The target is ribosomal protein S12p methylthiotransferase from Pseudomonadota, possibly a single domain of it.

Target sequence: MPEEVKEERWNRFMQLQQQISAERLQEKVGREILVLVDEVDEEGAIGRSMADAPEIDGAVYLNGETRVKPGDVVRVKVEHADEYDLWGTRV

Starting nanobody, numbered sequentially along the chain: QVQLQESGGGLVQPGGSLRLSCAASGDIIEINSMGWYRQAPGHQRELVAVKEMFRSPDYTESVKGRFTISRDNARKMVYLQMNSLKPEDTAVYYCNAKITVLAGGRVERDDYWGQGTQVTVSS

Computed backbone of the complex, before any changes:
Amino acid sequence: MPEEVKEERWNRFMQLQQQISAERLQEKVGREILVLVDEVDEEGAIGRSMADAPEIDGAVYLNGETRVKPGDVVRVKVEHADEYDLWGTRV
Amino acid sequence: QVQLQESGGGLVQPGGSLRLSCAASGDIIEINSMGWYRQAPGHQRELVAVKEMFRSPDYTESVKGRFTISRDNARKMVYLQMNSLKPEDTAVYYCNAKITVLAGGRVERDDYWGQGTQVTVSS
């Protein structure tokens, strides 16, 4: 198979996967999920979803949340989403 | 709608200090990185310092140990403390930020630049 055809097929596949992922993550906006905190610094925290939202493959960003520790599990209201990541506020 | 505003530039003697500030304003979801570039006449714009979320600050070699970048995420500010200034530090300093915004109902990530502030190190 020509290299250009392989690259075109891969690009179309990746675009479809991005669209499906974006639609699934947008469904989370406005909902609460459990987040396992991975890192915290002076800008905020970043974590990952738990068993209640296992389809989230990317990060969950908690901007301005500095009073948590790695390993904490916190409840987060989802405010924004892109194809891979979520942004939210601890509730 | 995002705007970056620098301040704190000026004229200083060799060995002196300055503190640059940059404020980000607008409808911001997240500031992924903030930093400083500089450009002297006849030179390309070069990275000076950057602070990305969850990473240690990074500096160009010529300023390590003399410059310190810091961020105040709550105020959407970045600072560059410049100590032991040398004539070769003379340049226009630009604030740069990679920012996540909500545009037309979509989350987007984009690059933003300030207008620049002049730093002159001279006797």

All structures and binding outcomes here come from prediction, and none has been measured.

## Mutant 1: I29L, R109F

Combining I29L in CDR1 with R109F in CDR3 is expected to reduce affinity relative to the starting design. Originally, I29 rests against target H80 and W87 and hydrogen-bonds to target N63 through its backbone. R109 forms salt bridges with target D82 and D85 and also lies against W87. Phenylalanine cannot make those salt bridges, a plausible cost, but the mutant has no reliable pose and either mutation could be responsible.

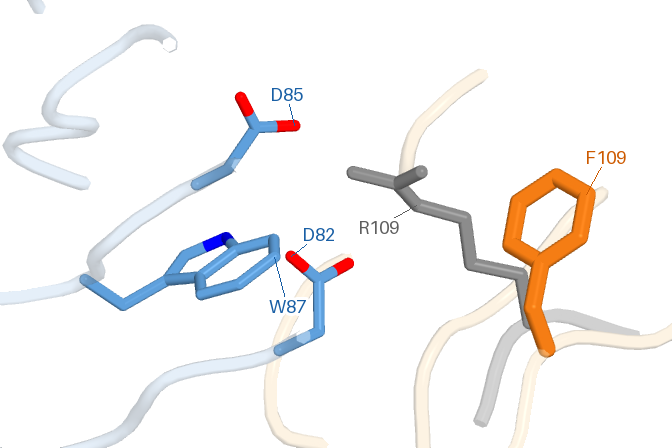
R109F near target D82, D85 and W87, with the mutant overlaid on the earlier pose, the old side chain gray, the new one orange and target residues blue. Only one of the repeated predictions is pictured each time, with dashes for its possible hydrogen bonds; some don't hold up in repeat predictions, and the text doesn't count them.

## Mutant 2: R106S, V107T

With R106S and V107T in CDR3, the nanobody scores below the starting design. R106 has no consistent target contact, whereas V107 nestles against target A81, D82 and W87. Threonine has valine's shape but replaces a methyl with a hydroxyl, which may suit this partly nonpolar spot less well. The binding mode becomes uncertain, and the two effects cannot be separated.

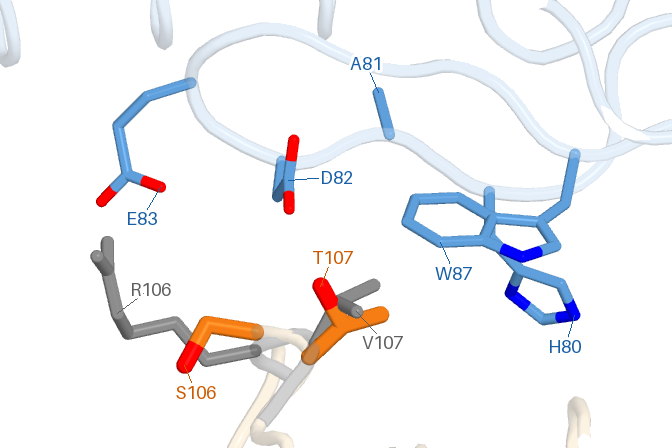
V107T and R106S, overlaid on the earlier pose, with target H80, A81, D82, E83 and W87.

## Mutant 3: R106E

R106E on its own is predicted to diminish binding. The arginine has no lasting contact to lose, and the mutant cannot be placed with confidence, so contacts offer no explanation. One possibility is that reversing the charge creates repulsion from the acidic target surface nearby.

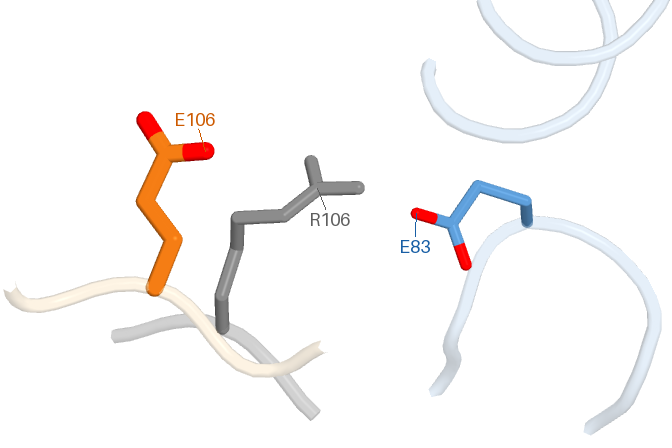
R106E beside target E83.

## Mutant 4: F54T, L102M, R106N

The mutant carrying F54T, L102M and R106N is expected to be a weaker binder than the starting design. F54, in CDR2, lies across target E39, V40, D41, G44, A45 and I46, with a backbone hydrogen bond to D41. L102 only grazes target H80, and R106 has no regular partner. A small, polar threonine probably cannot cover the surface that phenylalanine does, although with simultaneous mutations and no dependable pose this remains a guess.

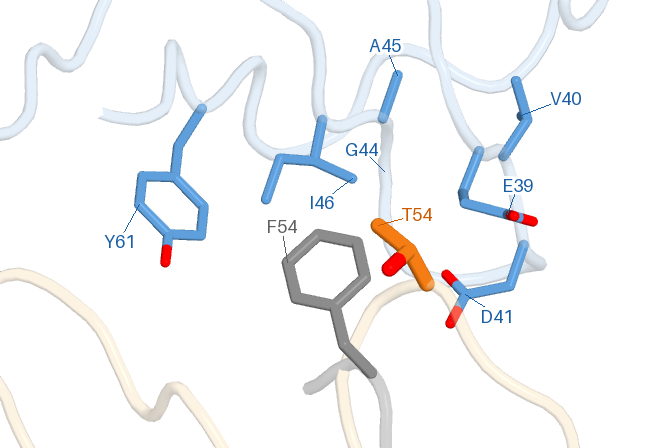
F54T with target E39, V40, D41, G44, A45, I46 and Y61.

## Mutant 5: I29L, T100I, R106K

The modelled interface deteriorates when I29L, T100I and R106K are combined. Binder I29 and T100 both lean on target W87 in the starting design. Leucine moves the branch point at position 29, isoleucine adds bulk at 100, and lysine keeps the charge at 106. These modest changes leave the pose unresolved, with no clear culprit.

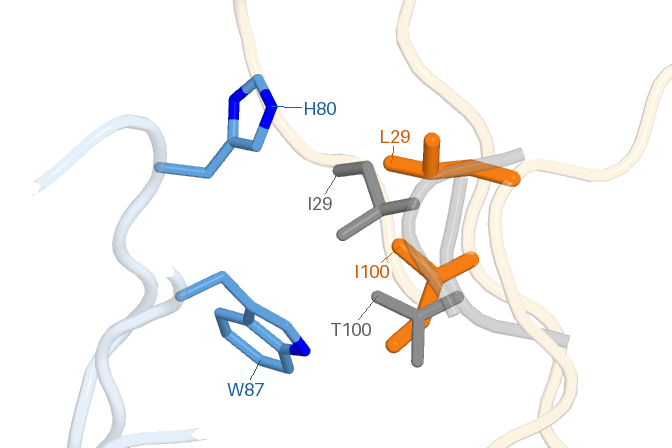
I29L and T100I next to target H80 and W87.

## Mutant 6: I29L, F54I, T100V

Together, I29L, F54I and T100V are expected to reduce affinity, and again no convincing pose emerges. F54I replaces the flat ring on the target surface around D41 and I46 with a shorter, branched group, while the other mutations alter side chains touching target W87. Each mutant containing I29L has fallen below the starting design, which is still the running best, but none tests that mutation alone.

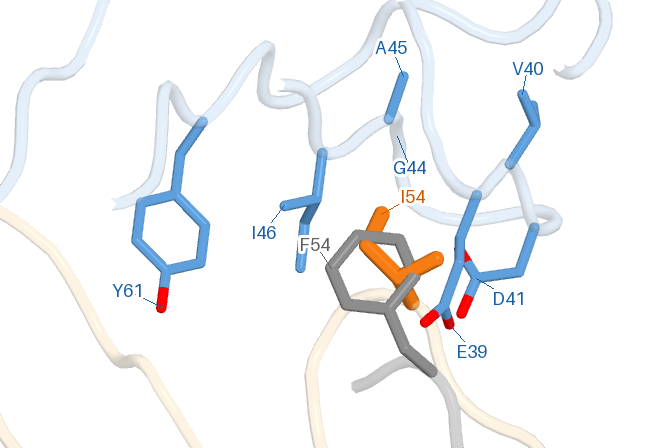
F54I against target E39, V40, D41, G44, A45, I46 and Y61.

## Mutant 7: E30Q

E30Q, in CDR1, is predicted to boost binding greatly. Glutamate already sits against target Y61 and W87 and hydrogen-bonds to W87. Glutamine keeps these interactions and also touches and hydrogen-bonds to target N63.

The two side chains are nearly the same size, but the amide can donate hydrogen bonds as well as accept them. It also removes a negative charge facing an acidic target. Both features probably help, and E30Q is carried forward in the new running best.

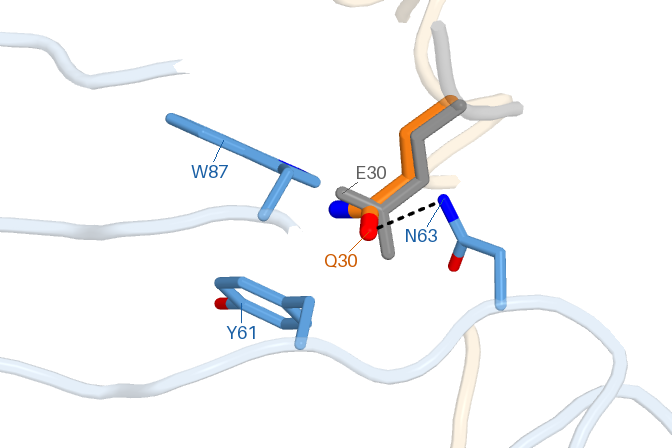
E30Q among target Y61, N63 and W87.

## Mutant 8: E52R, M53L, R109K

Adding E52R, M53L and R109K gives a mutant that scores far below the running best. Binder position 52 has no persistent target contact with either residue. M53 only brushes target D41, E43 and N63, while L53 settles against E43. K109 keeps the salt bridges to target D82 and D85 but loses the contact with W87. Arginine's flat guanidinium group may supply packing that lysine cannot, though the CDR2 mutations could also contribute to the drop.

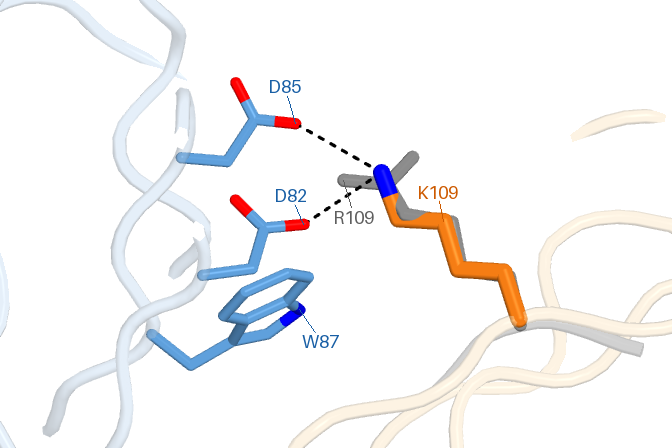
R109K with target D82, D85 and W87.

## Mutant 9: A103I

A103I, in CDR3, leaves predicted affinity essentially unchanged. Neither alanine nor isoleucine engages the target consistently, so the added hydrophobic bulk apparently has nothing to press against. The running best keeps A103.

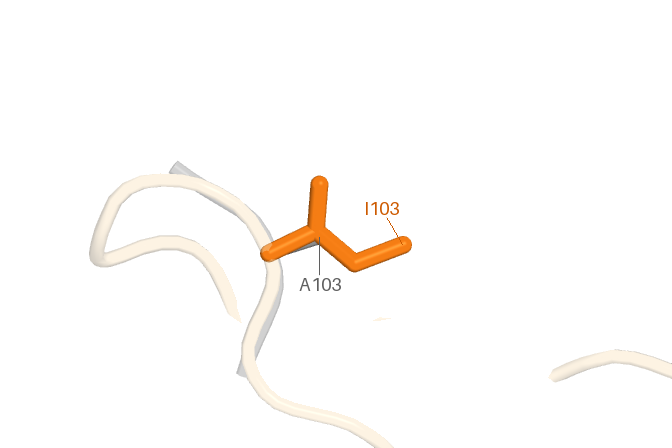
A103I, with no target residue close enough to be drawn.

## Mutant 10: M34S, K98D

The pair M34S and K98D, in CDR1 and CDR3 respectively, is expected to enhance affinity. Neither position has a stable target contact before or after. Elsewhere, binder F54 loses a contact with target Y61, R71 stops packing against target E43, and R109 loses its salt bridge to target D82. The contacts therefore do not explain the gain, which might arise indirectly through loop shape. Both mutations join the running best.

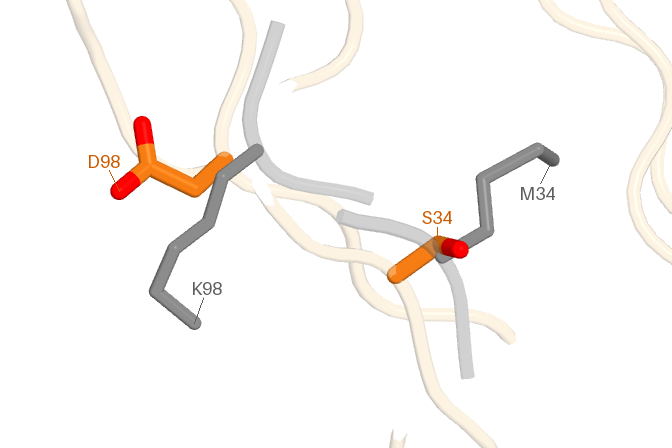
M34S and K98D, with no target residue near enough to show.

## Mutant 11: F54W

F54W is expected to make a much weaker binder. Tryptophan still touches target E39, D41 and I46 and reaches Y61, but it gives up V40, G44, A45 and the backbone hydrogen bond to D41. The larger ring system seems unable to sit as closely as phenylalanine, and may hold the CDR2 backbone away from its partner.

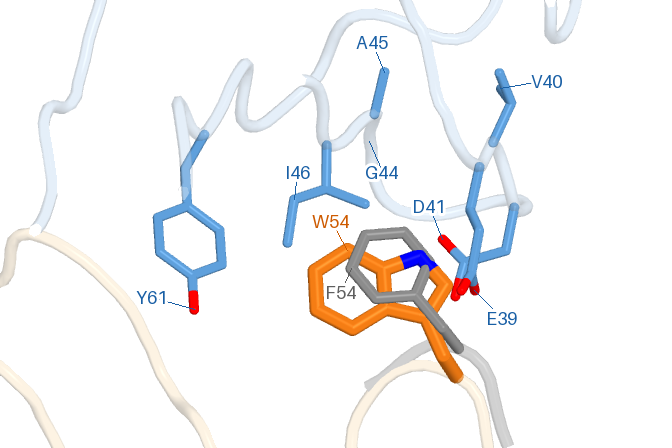
F54W with target E39, V40, D41, G44, A45, I46 and Y61.

## Mutant 12: I29E, Q30R

With I29E and Q30R, the modelled interface deteriorates sharply. The running best sets I29 against target H80 and W87, while Q30 lies against target Y61 and W87 and hydrogen-bonds to N63 and W87. The mutant has no trustworthy pose. Burying glutamate in place of isoleucine is likely costly, and arginine may be too long for the amide's hydrogen bonds, but neither is tested alone.

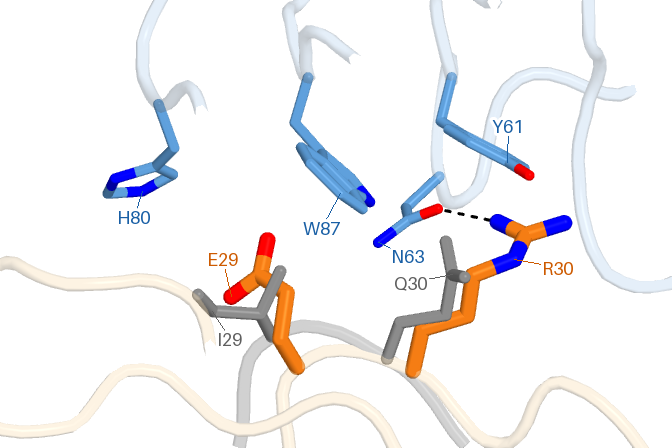
Q30R and I29E near target Y61, N63, H80 and W87.

## Mutant 13: I99L, T100V, A103I

The CDR3 mutations I99L, T100V and A103I are together predicted to boost binding. Positions 99 and 103 remain without regular target contacts. V100 touches target W87 as threonine did, but with a methyl replacing the hydroxyl, which plausibly suits the indole ring. Elsewhere, binder R71 regains its packing against target E43, and R109 gains salt bridges to target D82 and D85.

A103I made little difference alone, and T100V appeared in lower-scoring mutant 6 with other partners, so the credit belongs to the combination. All three mutations enter the running best.

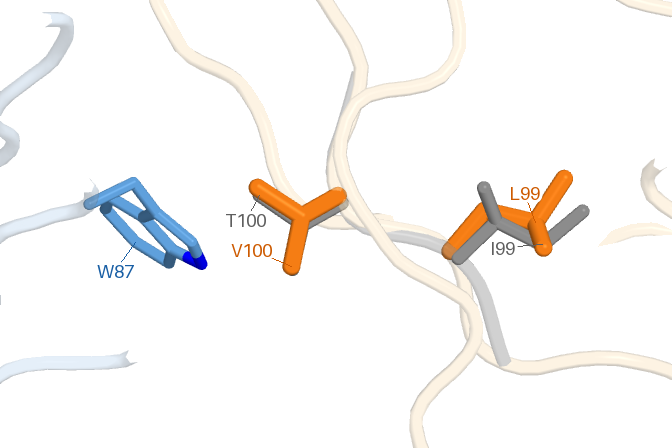
T100V and I99L with target W87.

## Mutant 14: F54M

F54M scores about level with the running best. Methionine retains contact with target E39, V40, D41, A45 and I46 and preserves the backbone hydrogen bond to D41. Target G44 drops out, while binder M53 picks up target I46. Fit thus appears to matter more than aromaticity here, since flexible methionine adapts where bulky tryptophan does not. The running best keeps F54.

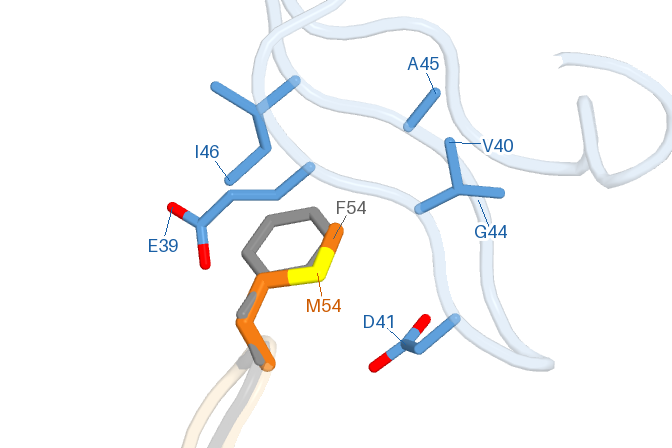
F54M against target E39, V40, D41, G44, A45 and I46.

## Mutant 15: I29V, L102A

Introducing I29V and L102A is expected to reduce affinity. V29 keeps isoleucine's contacts with target H80 and W87 and the backbone hydrogen bond to target N63. L102 rests on H80 in the running best, but alanine hardly reaches it. Binder V107 also loses target A81, while R106 gains a contact with target Q26. Shortening both side chains probably loosens the packing around H80, though their shares of the loss are unknown.

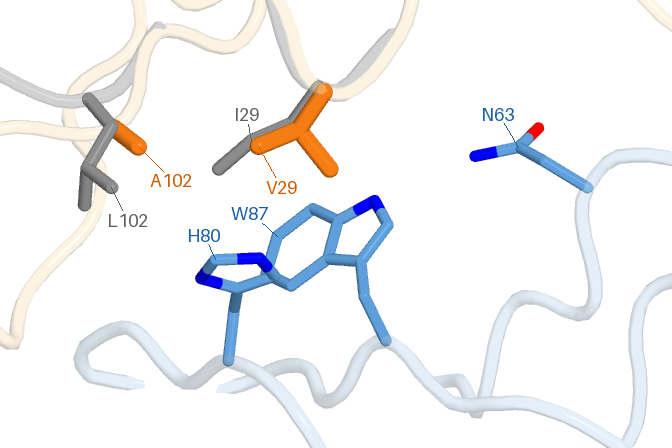
I29V and L102A with target N63, H80 and W87.

## Mutant 16: Q30N, K51L, R55N

Q30N, K51L and R55N together are predicted to diminish binding substantially. The shorter N30 still touches target N63, but loses the hydrogen bonds to N63 and W87 and the packing on Y61 and W87. In CDR2, K51L removes glancing contacts with target D41, E42 and E43, and R55N removes a salt bridge to target E39. Binder R71 also loses its salt bridge to target E43, which a new backbone hydrogen bond between binder N73 and E43 apparently does not offset. Lost reach and lost positive charge may both matter.

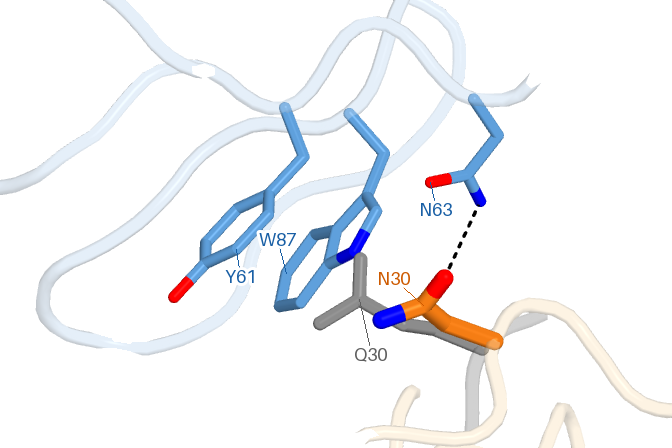
Q30N with target Y61, N63 and W87.

## What the predictions favor

The best design overall is mutant 13, which carries E30Q, M34S, K98D, I99L, T100V and A103I. It scores far above the starting nanobody, with a confidently modelled interface.

Final sequence: QVQLQESGGGLVQPGGSLRLSCAASGDIIQINSSGWYRQAPGHQRELVAVKEMFRSPDYTESVKGRFTISRDNARKMVYLQMNSLKPEDTAVYYCNADLVVLIGGRVERDDYWGQGTQVTVSS

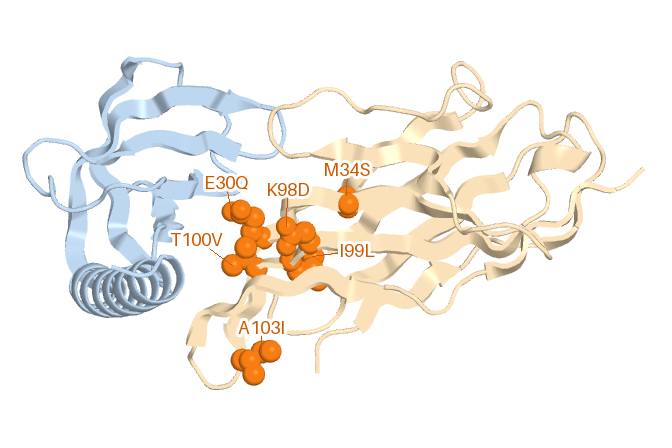
The final complex, with the target pale blue, the binder pale orange and side chains that differ from the start as orange spheres.

The predictions favor close, largely nonpolar packing around target W87 and H80, supplied by binder I29, V100, L102 and V107. Alongside it, position 30 does best with glutamine, a neutral amide long enough to hydrogen-bond to target N63 and W87. This is the clearest gain from a single mutation.

On the target surface around D41 and I46, binder position 54 suits phenylalanine or methionine, hydrophobic side chains that leave the backbone hydrogen bond to D41 intact. Arginines meet the surrounding target acids: R55 pairs with E39, R71 with E43, and R109 with D82 and D85 while also lying against W87.

The models argue most directly against tryptophan at 54 and glutamate at 30 or 106. Evidence from combined mutations also discourages shortening or charging the side chains at 29 and 30, trimming L102, placing small or β-branched residues at 54, and replacing the arginines that form salt bridges.